# Substitutions in a helical minibinder against NfuA

The target is the Fe-S cluster biogenesis protein NfuA from Bacteroidota: MANIKVYTEETPNPATRKFLVNKLLMNGSLDFPTRESAQVSPFASELYKFNFVDGVFFASNFVTVTKSADSTWEDIEAIIKEFVKGAVESDLKVQEVVTDMNVNFEGTDIEVKIQQILHDYVRPAVEQDGGAIHFLNYNEGTVTVELRGSCSGCPSSIVTLKAGIEGLLKRMVPEVQEVVADSL

The starting design is a 69-residue minibinder: NEEAEREFFESYLRDSLRNIDRILEEQGRGANYDELRRESYRLEYRFARRVTRPIFEKRRREERRRRRQ

Backbone model:
């Protein structure tokens, strides 16, 4: 049995908390924003059995949990931390079937370039904050992205990511005029 | 080259902070405007340090290598 240690970190979103483990949970990231979406993940399904869990996001060596509005981290953090430790110790799977997903960006040259930049540079920083970002579409200078995890429920995170990503993309892809965030 | 990198990064940051102000003004000034602006600025400084600065530094190193070839 590996000596599993779990650490907690605050995120920019007060409704989320990042639970770091000293073991790789997966390559890449998986978002389970609803109880229904979690049905394919043993790990996420068990987390959702807690009535205070309203979101589950896995990346690399951490899980970001979104708490319900009527709960407080003071009451629930230790419960989740102990559960995560036990789940990793028992090798509870994040995904029932592990497949090697190839990153394949489709679209015009501009769309591919935008997706590459988001994937290579922006995703790691967003994941470090306990969130996820996905490209949705590009249309006539406007890039639409989807924010999940710690970033989706925090107005200041949404404003900052829109402004920062917009500034970055305008400099790297001159055709880009604005970035909008579609938070779900 | 150090000065050029600093000017480019400072220009990015100035523009992104101006964009934050624009976005917040477009939403209208609510009761939480000052707090939201302050937090957005704080997070933007973090984003710029973690994401934008390393990208620009990497691009400039690659440009210097190509010119030397």

The site on NfuA is mostly helical and spans two segments, D120 to D129 and P155 to M172. It combines nonpolar side chains (Y121, V159, L168), small residues that leave the backbone accessible (A163, G164, G167) and charged groups (D129, E166, R171). Two binder helices meet this surface. Below, residues with three-digit numbers belong to the target, and all others to the binder unless stated.

All structures and changes in binding are predictions, not measurements. Each variant is compared with the parent sequence, meaning the best design at that point.

1. E44->N replaces a helix 2 glutamate that only grazes target T160 and G164. The substitution leaves predicted affinity about as it is and is not kept. N44 makes the same marginal contacts, suggesting that the charge matters little here.

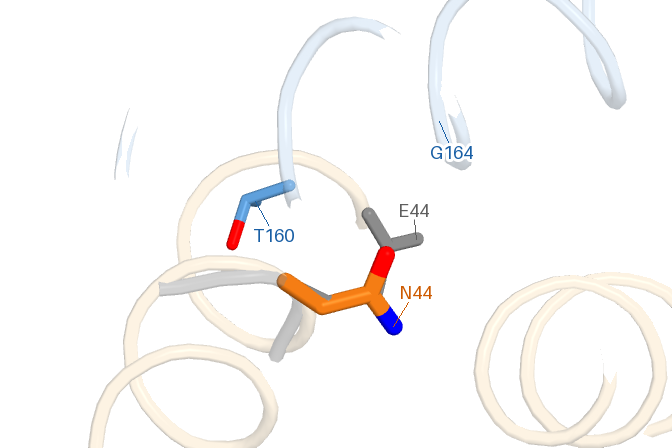
E44->N beside target T160 and G164, with the old side chain gray, the new one orange and target residues blue. Dashes in these pictures mark polar contacts in a single prediction; the text goes by what most predictions agree on, which may be fewer bonds.

2. S11->A and Y12->W alter helix 1, where S11 hydrogen-bonds to R171, and Y12 bonds to the G164 backbone while lying against G167 and R171. Weaker binding is computed for the pair. The variant has no reliably modelled position on the target. Loss of either hydroxyl or the bulk of tryptophan could be responsible.

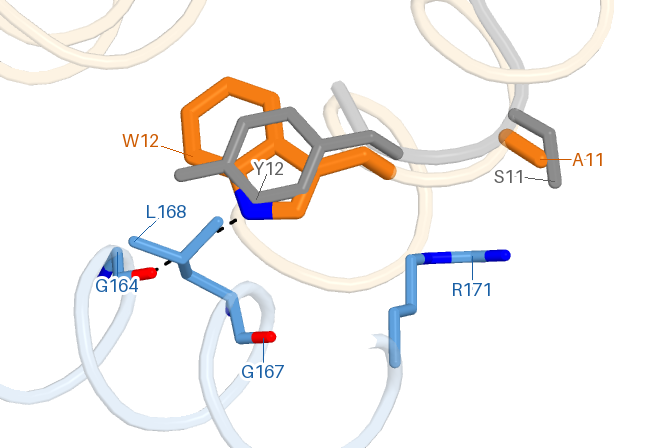
S11->A and Y12->W with target G164, G167, L168 and R171.

3. R46->M replaces a helix 2 arginine that forms a salt bridge with D129. The variant is expected to bind less avidly than the parent sequence. Its placement is uncertain, plausibly because neutral methionine cannot pair with the aspartate.

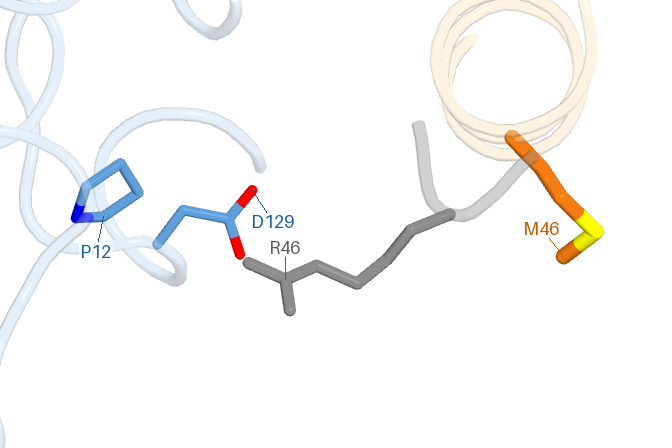
R46->M with target P12 and D129.

4. S40->L and F47->N both fall in helix 2. S40 touches V159 and makes a backbone hydrogen bond to T160, while F47 rests on L161, G164 and I165. Together the substitutions diminish predicted affinity, and no dependable complex emerges. Leucine may crowd a tight spot, or asparagine may leave a nonpolar patch uncovered.

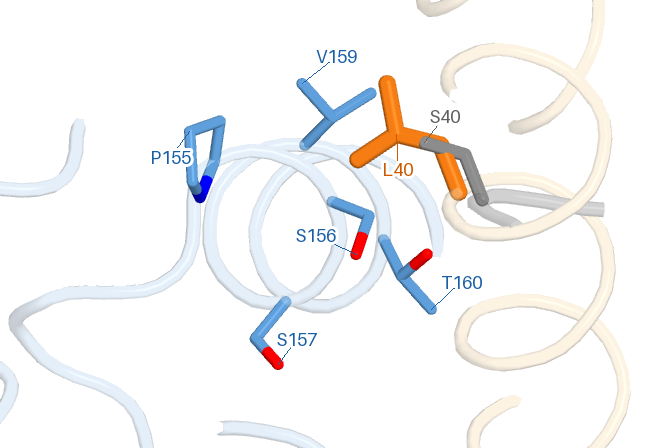
S40->L, overlaid on the parent pose, with target P155, S156, S157, V159 and T160.

5. S40->T adds a methyl group to the same serine beside V159 and T160. The prediction is a loss for binding, with no well-defined bound arrangement. Both variants with a larger residue here fare worse, which suggests that space is limited.

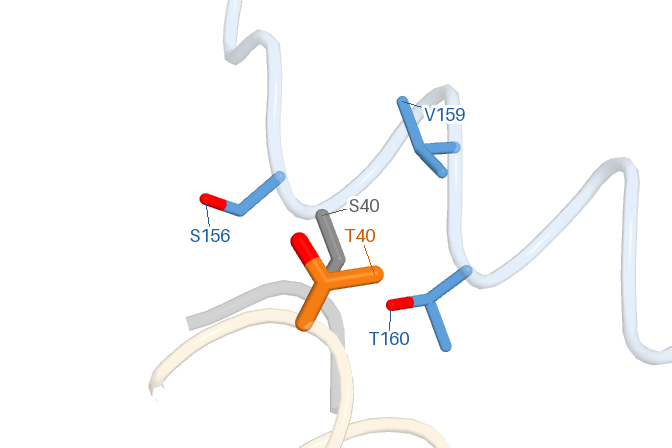
S40->T with target S156, V159 and T160.

6. R46->F puts an aromatic ring in place of the arginine paired with D129. Modelled binding strength is lower than for the parent sequence, and the new contacts cannot be assigned. Two differently shaped nonpolar residues give the same result, pointing to the lost salt bridge as the likely cause.

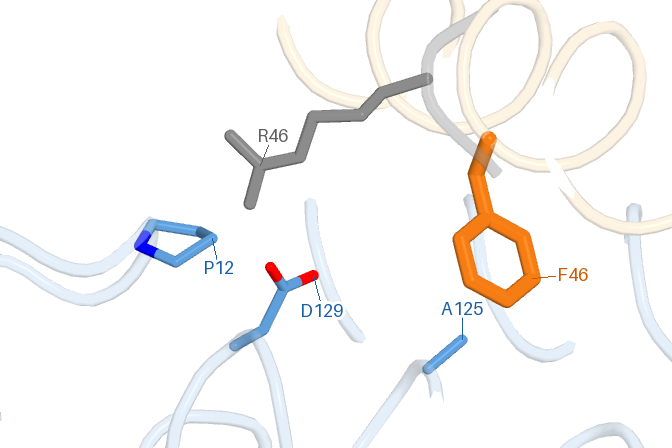
R46->F, overlaid on the parent pose, with target P12, A125 and D129.

7. K58->E reverses the charge of a helix 2 residue with no persistent target contact. The substitution greatly improves predicted affinity, and the variant becomes the parent sequence. E58 has no stable contact either. Elsewhere, N19 gains a hydrogen bond to the A163 backbone, E44 meets T160 and F47 reaches V122, while I55 loses L168 and F56 loses R171. Local contacts do not explain the gain, although glutamate might stabilize the helix by pairing with nearby binder arginines.

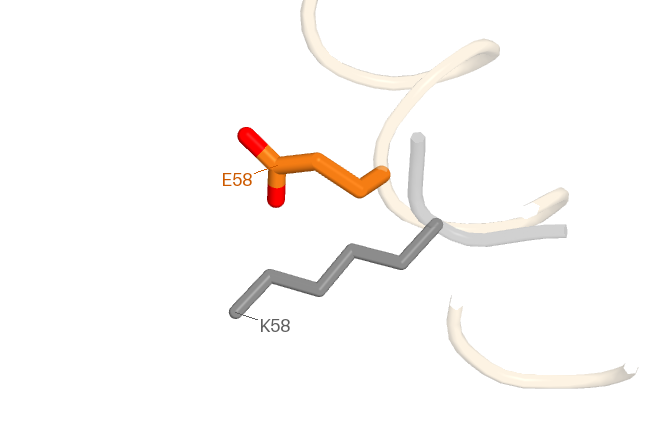
K58->E, with the old binder overlaid on the new pose and no target residue near enough to draw.

8. L24->R introduces a charge where a helix 1 leucine lies against V159. Far weaker binding is computed, and the binder cannot be placed with confidence. Arginine probably disrupts the nonpolar cluster that I20, I23 and L24 form around this valine.

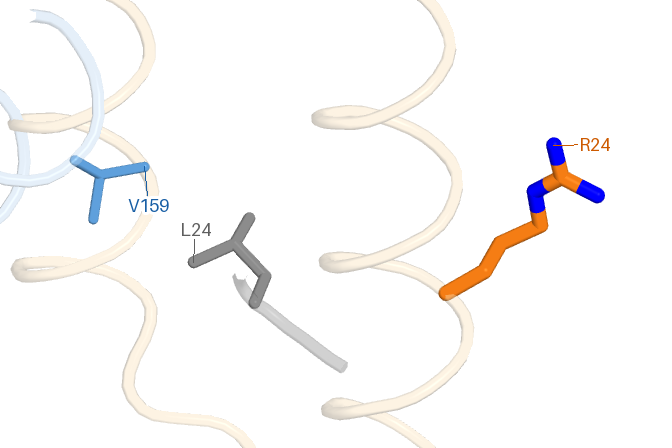
L24->R, overlaid on the parent pose, with target V159.

9. F8->E and Y12->E exchange two aromatic residues for acids. In the parent sequence, F8 brushes R171, and Y12 covers G164, G167, L168 and R171 while bonding to the G164 backbone. The variant is expected to bind far less avidly, and its bound geometry is unresolved. Although R171 offers a positive charge, the cost of stripping water from carboxylates over a largely nonpolar surface probably dominates. The two effects cannot be separated.

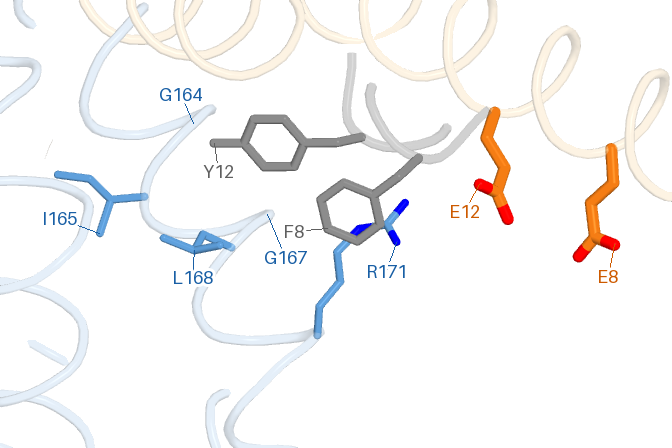
F8->E and Y12->E, overlaid on the parent pose, with target G164, I165, G167, L168 and R171.

10. E44->L replaces the glutamate that now sits against T160. It enhances predicted affinity and is carried forward. L44 touches the same threonine and gains no new partner. Because asparagine made little difference in the earlier parent sequence, the benefit more likely comes from added nonpolar surface than from charge removal alone.

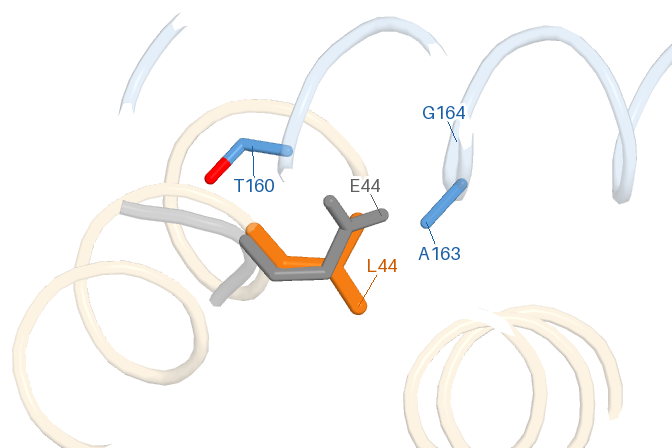
E44->L with target T160, A163 and G164.

11. Y12->L and P54->L place a leucine in each helix. Y12 bonds to the G164 backbone and contacts G164, G167, L168 and R171, while P54 touches Y121. The pair is a predicted gain for binding, and both enter the parent sequence. L12 retains G167 and L168, and L54 spans Y121 and P124. F8 gains contact with L168 and V51 with Y121, while D15 loses its salt bridge to R171. Replacing proline may regularize helix 2 and extend its nonpolar face, but neither substitution can be credited alone. The tyrosine hydrogen bond appears dispensable in this combination.

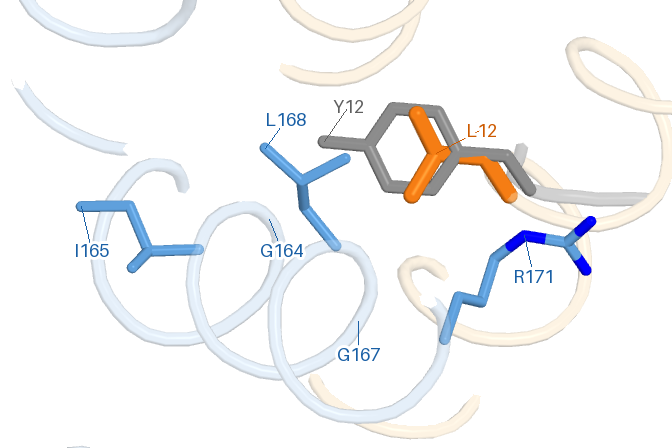
Y12->L with target G164, I165, G167, L168 and R171.

12. S16->P and R50->D are made together. S16 in helix 1 lightly contacts A163, G164 and G167. R50 in helix 2 lies along A125 and Q128, hydrogen-bonds to both and forms a salt bridge with D129. Modelled binding strength is far lower than for the parent sequence. P16 rests on A163, and D50 only skims A125 and Q128. F47 gains I165, but L12 loses G167 and N19 loses its hold on A163. Proline may distort helix 1, and aspartate seems too short and wrongly charged to replace arginine near D129. Either could account for the loss.

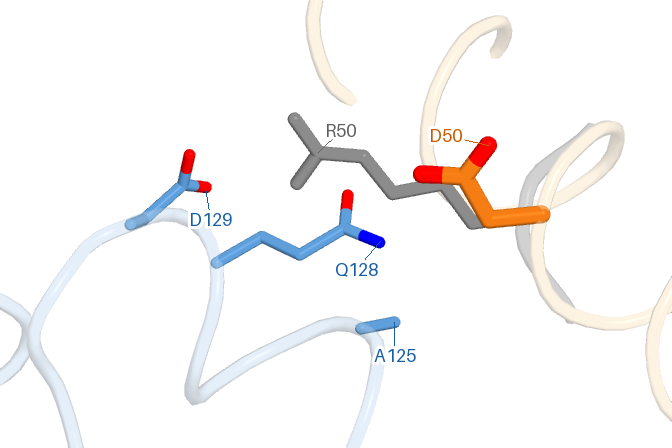
R50->D with target A125, Q128 and D129.

13. S16->W places a large ring where serine just reaches A163, G164 and G167. The substitution weakens predicted affinity. W16 lies on G164, G167 and L168, and R171 regains a backbone hydrogen bond with S11 and a salt bridge with D15. However, F8 loses L168 and R171, and L12 loses G167. Tryptophan appears to win its contacts by displacing its neighbours.

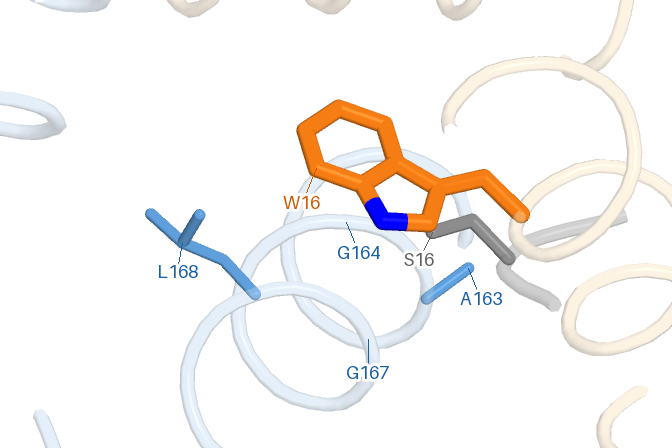
S16->W with target A163, G164, G167 and L168.

14. V51->T swaps a methyl for a hydroxyl in a helix 2 residue touching Y121 and L168. Essentially unaltered binding is computed, and V51 stays. T51 makes only glancing contact with Y121, V122, A125 and L168, while F47 trades A125 for I165. The similar shapes of valine and threonine may explain the tolerance.

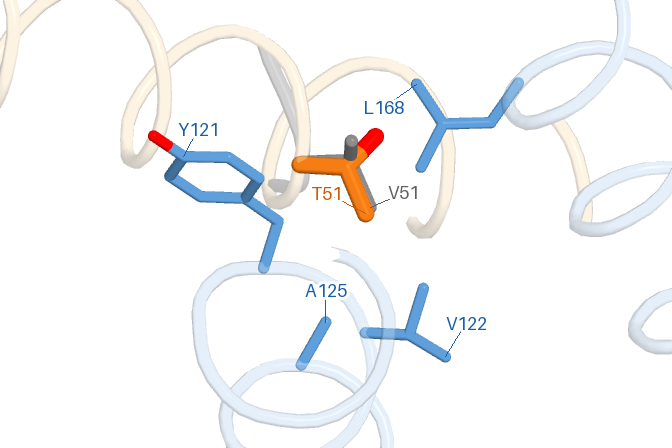
V51->T with target Y121, V122, A125 and L168.

15. L54->I and E58->S change a leucine resting on Y121 and P124 and a glutamate now at the edge of Y121. The variant is expected to bind about as well as the parent sequence and is not adopted. I54 keeps both partners and adds A125, and S58 stays peripheral. R50 loses its packing against A125 and V51 against Y121, so gains and losses may cancel.

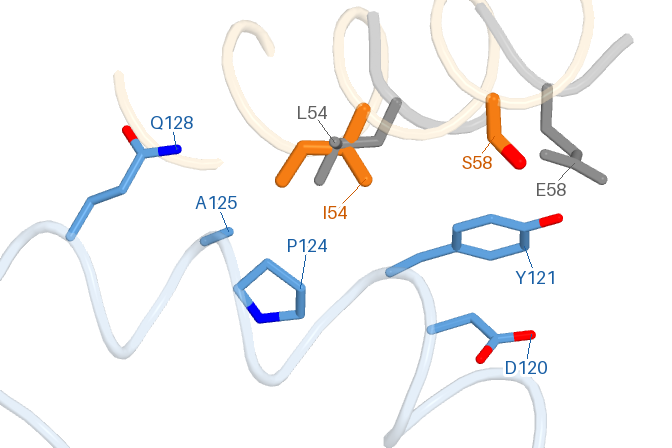
L54->I and E58->S with target D120, Y121, P124, A125 and Q128.

16. R49->E reverses a helix 2 charge that has no lasting contact with the target. It leaves predicted affinity intact, and R49 is retained. E49 also finds no steady partner, consistent with a position outside the interface.

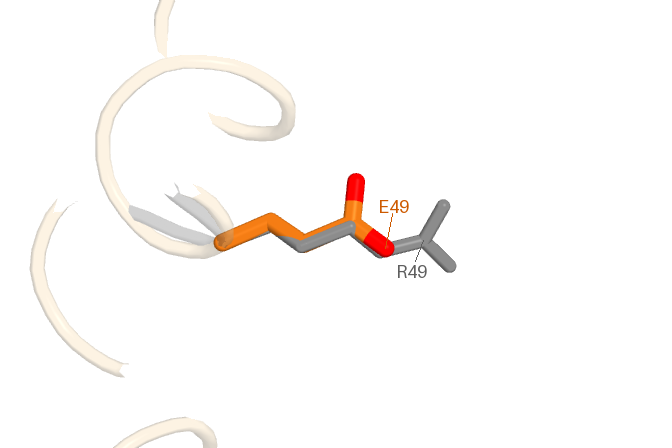
R49->E, with no target residue near enough to draw.

17. L44->M replaces the leucine against T160 with a longer, more flexible side chain. The prediction is little change in binding, so L44 remains. M44 reaches A163 and G164 as well as T160. Nonpolar character may matter more here than added reach.

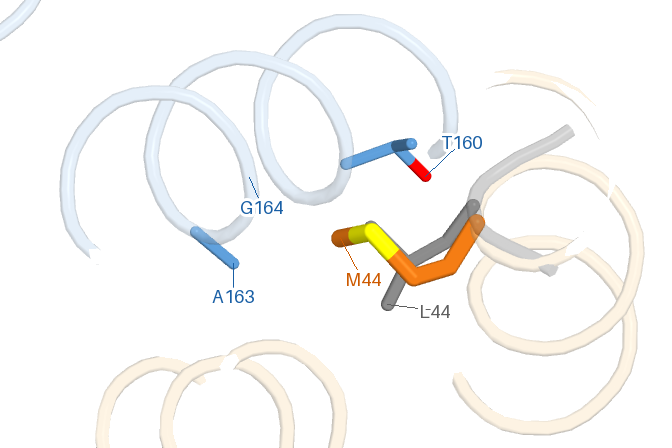
L44->M with target T160, A163 and G164.

The best design is variant 11, which carries Y12->L, E44->L, P54->L and K58->E. It is predicted to bind far better than the starting design, and its interface is modelled with confidence.

Its sequence is: NEEAEREFFESLLRDSLRNIDRILEEQGRGANYDELRRESYRLLYRFARRVTRLIFEERRREERRRRRQ

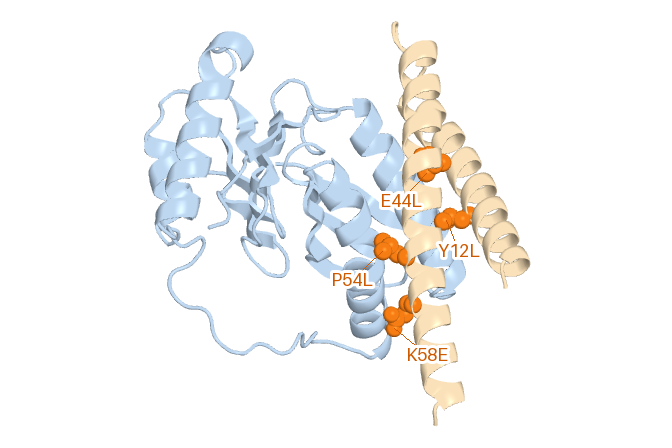
The final complex, with the target pale blue, the binder pale orange and side chains that differ from the start as orange spheres.

Overall, the predictions favor a nonpolar binder face with arginines directed at target D129. On helix 1, F8 and L12 cover L168, and I20, I23 and L24 surround V159. Polar contacts run from S11 to R171, N19 to the A163 backbone and R22 to E166, though none is tested alone. On helix 2, L36 and L43 lie by S156, F47 bridges both target segments, and V51, L54 and I55 gather around Y121.

The favored choices are a small serine at 40, leucine or methionine at 44, and arginine at 46 and probably 50. Leucine or isoleucine fits at 54, and position 51 tolerates threonine. Glutamate is strongly preferred to lysine at 58, for reasons the contacts do not reveal, and serine is tolerated there alongside I54.

The predictions disfavor added bulk at 16 or 40, nonpolar replacements for R46 and arginine at 24. Paired substitutions also argue, less directly, against acids at 8, 12 and 50, asparagine at 47 and proline at 16.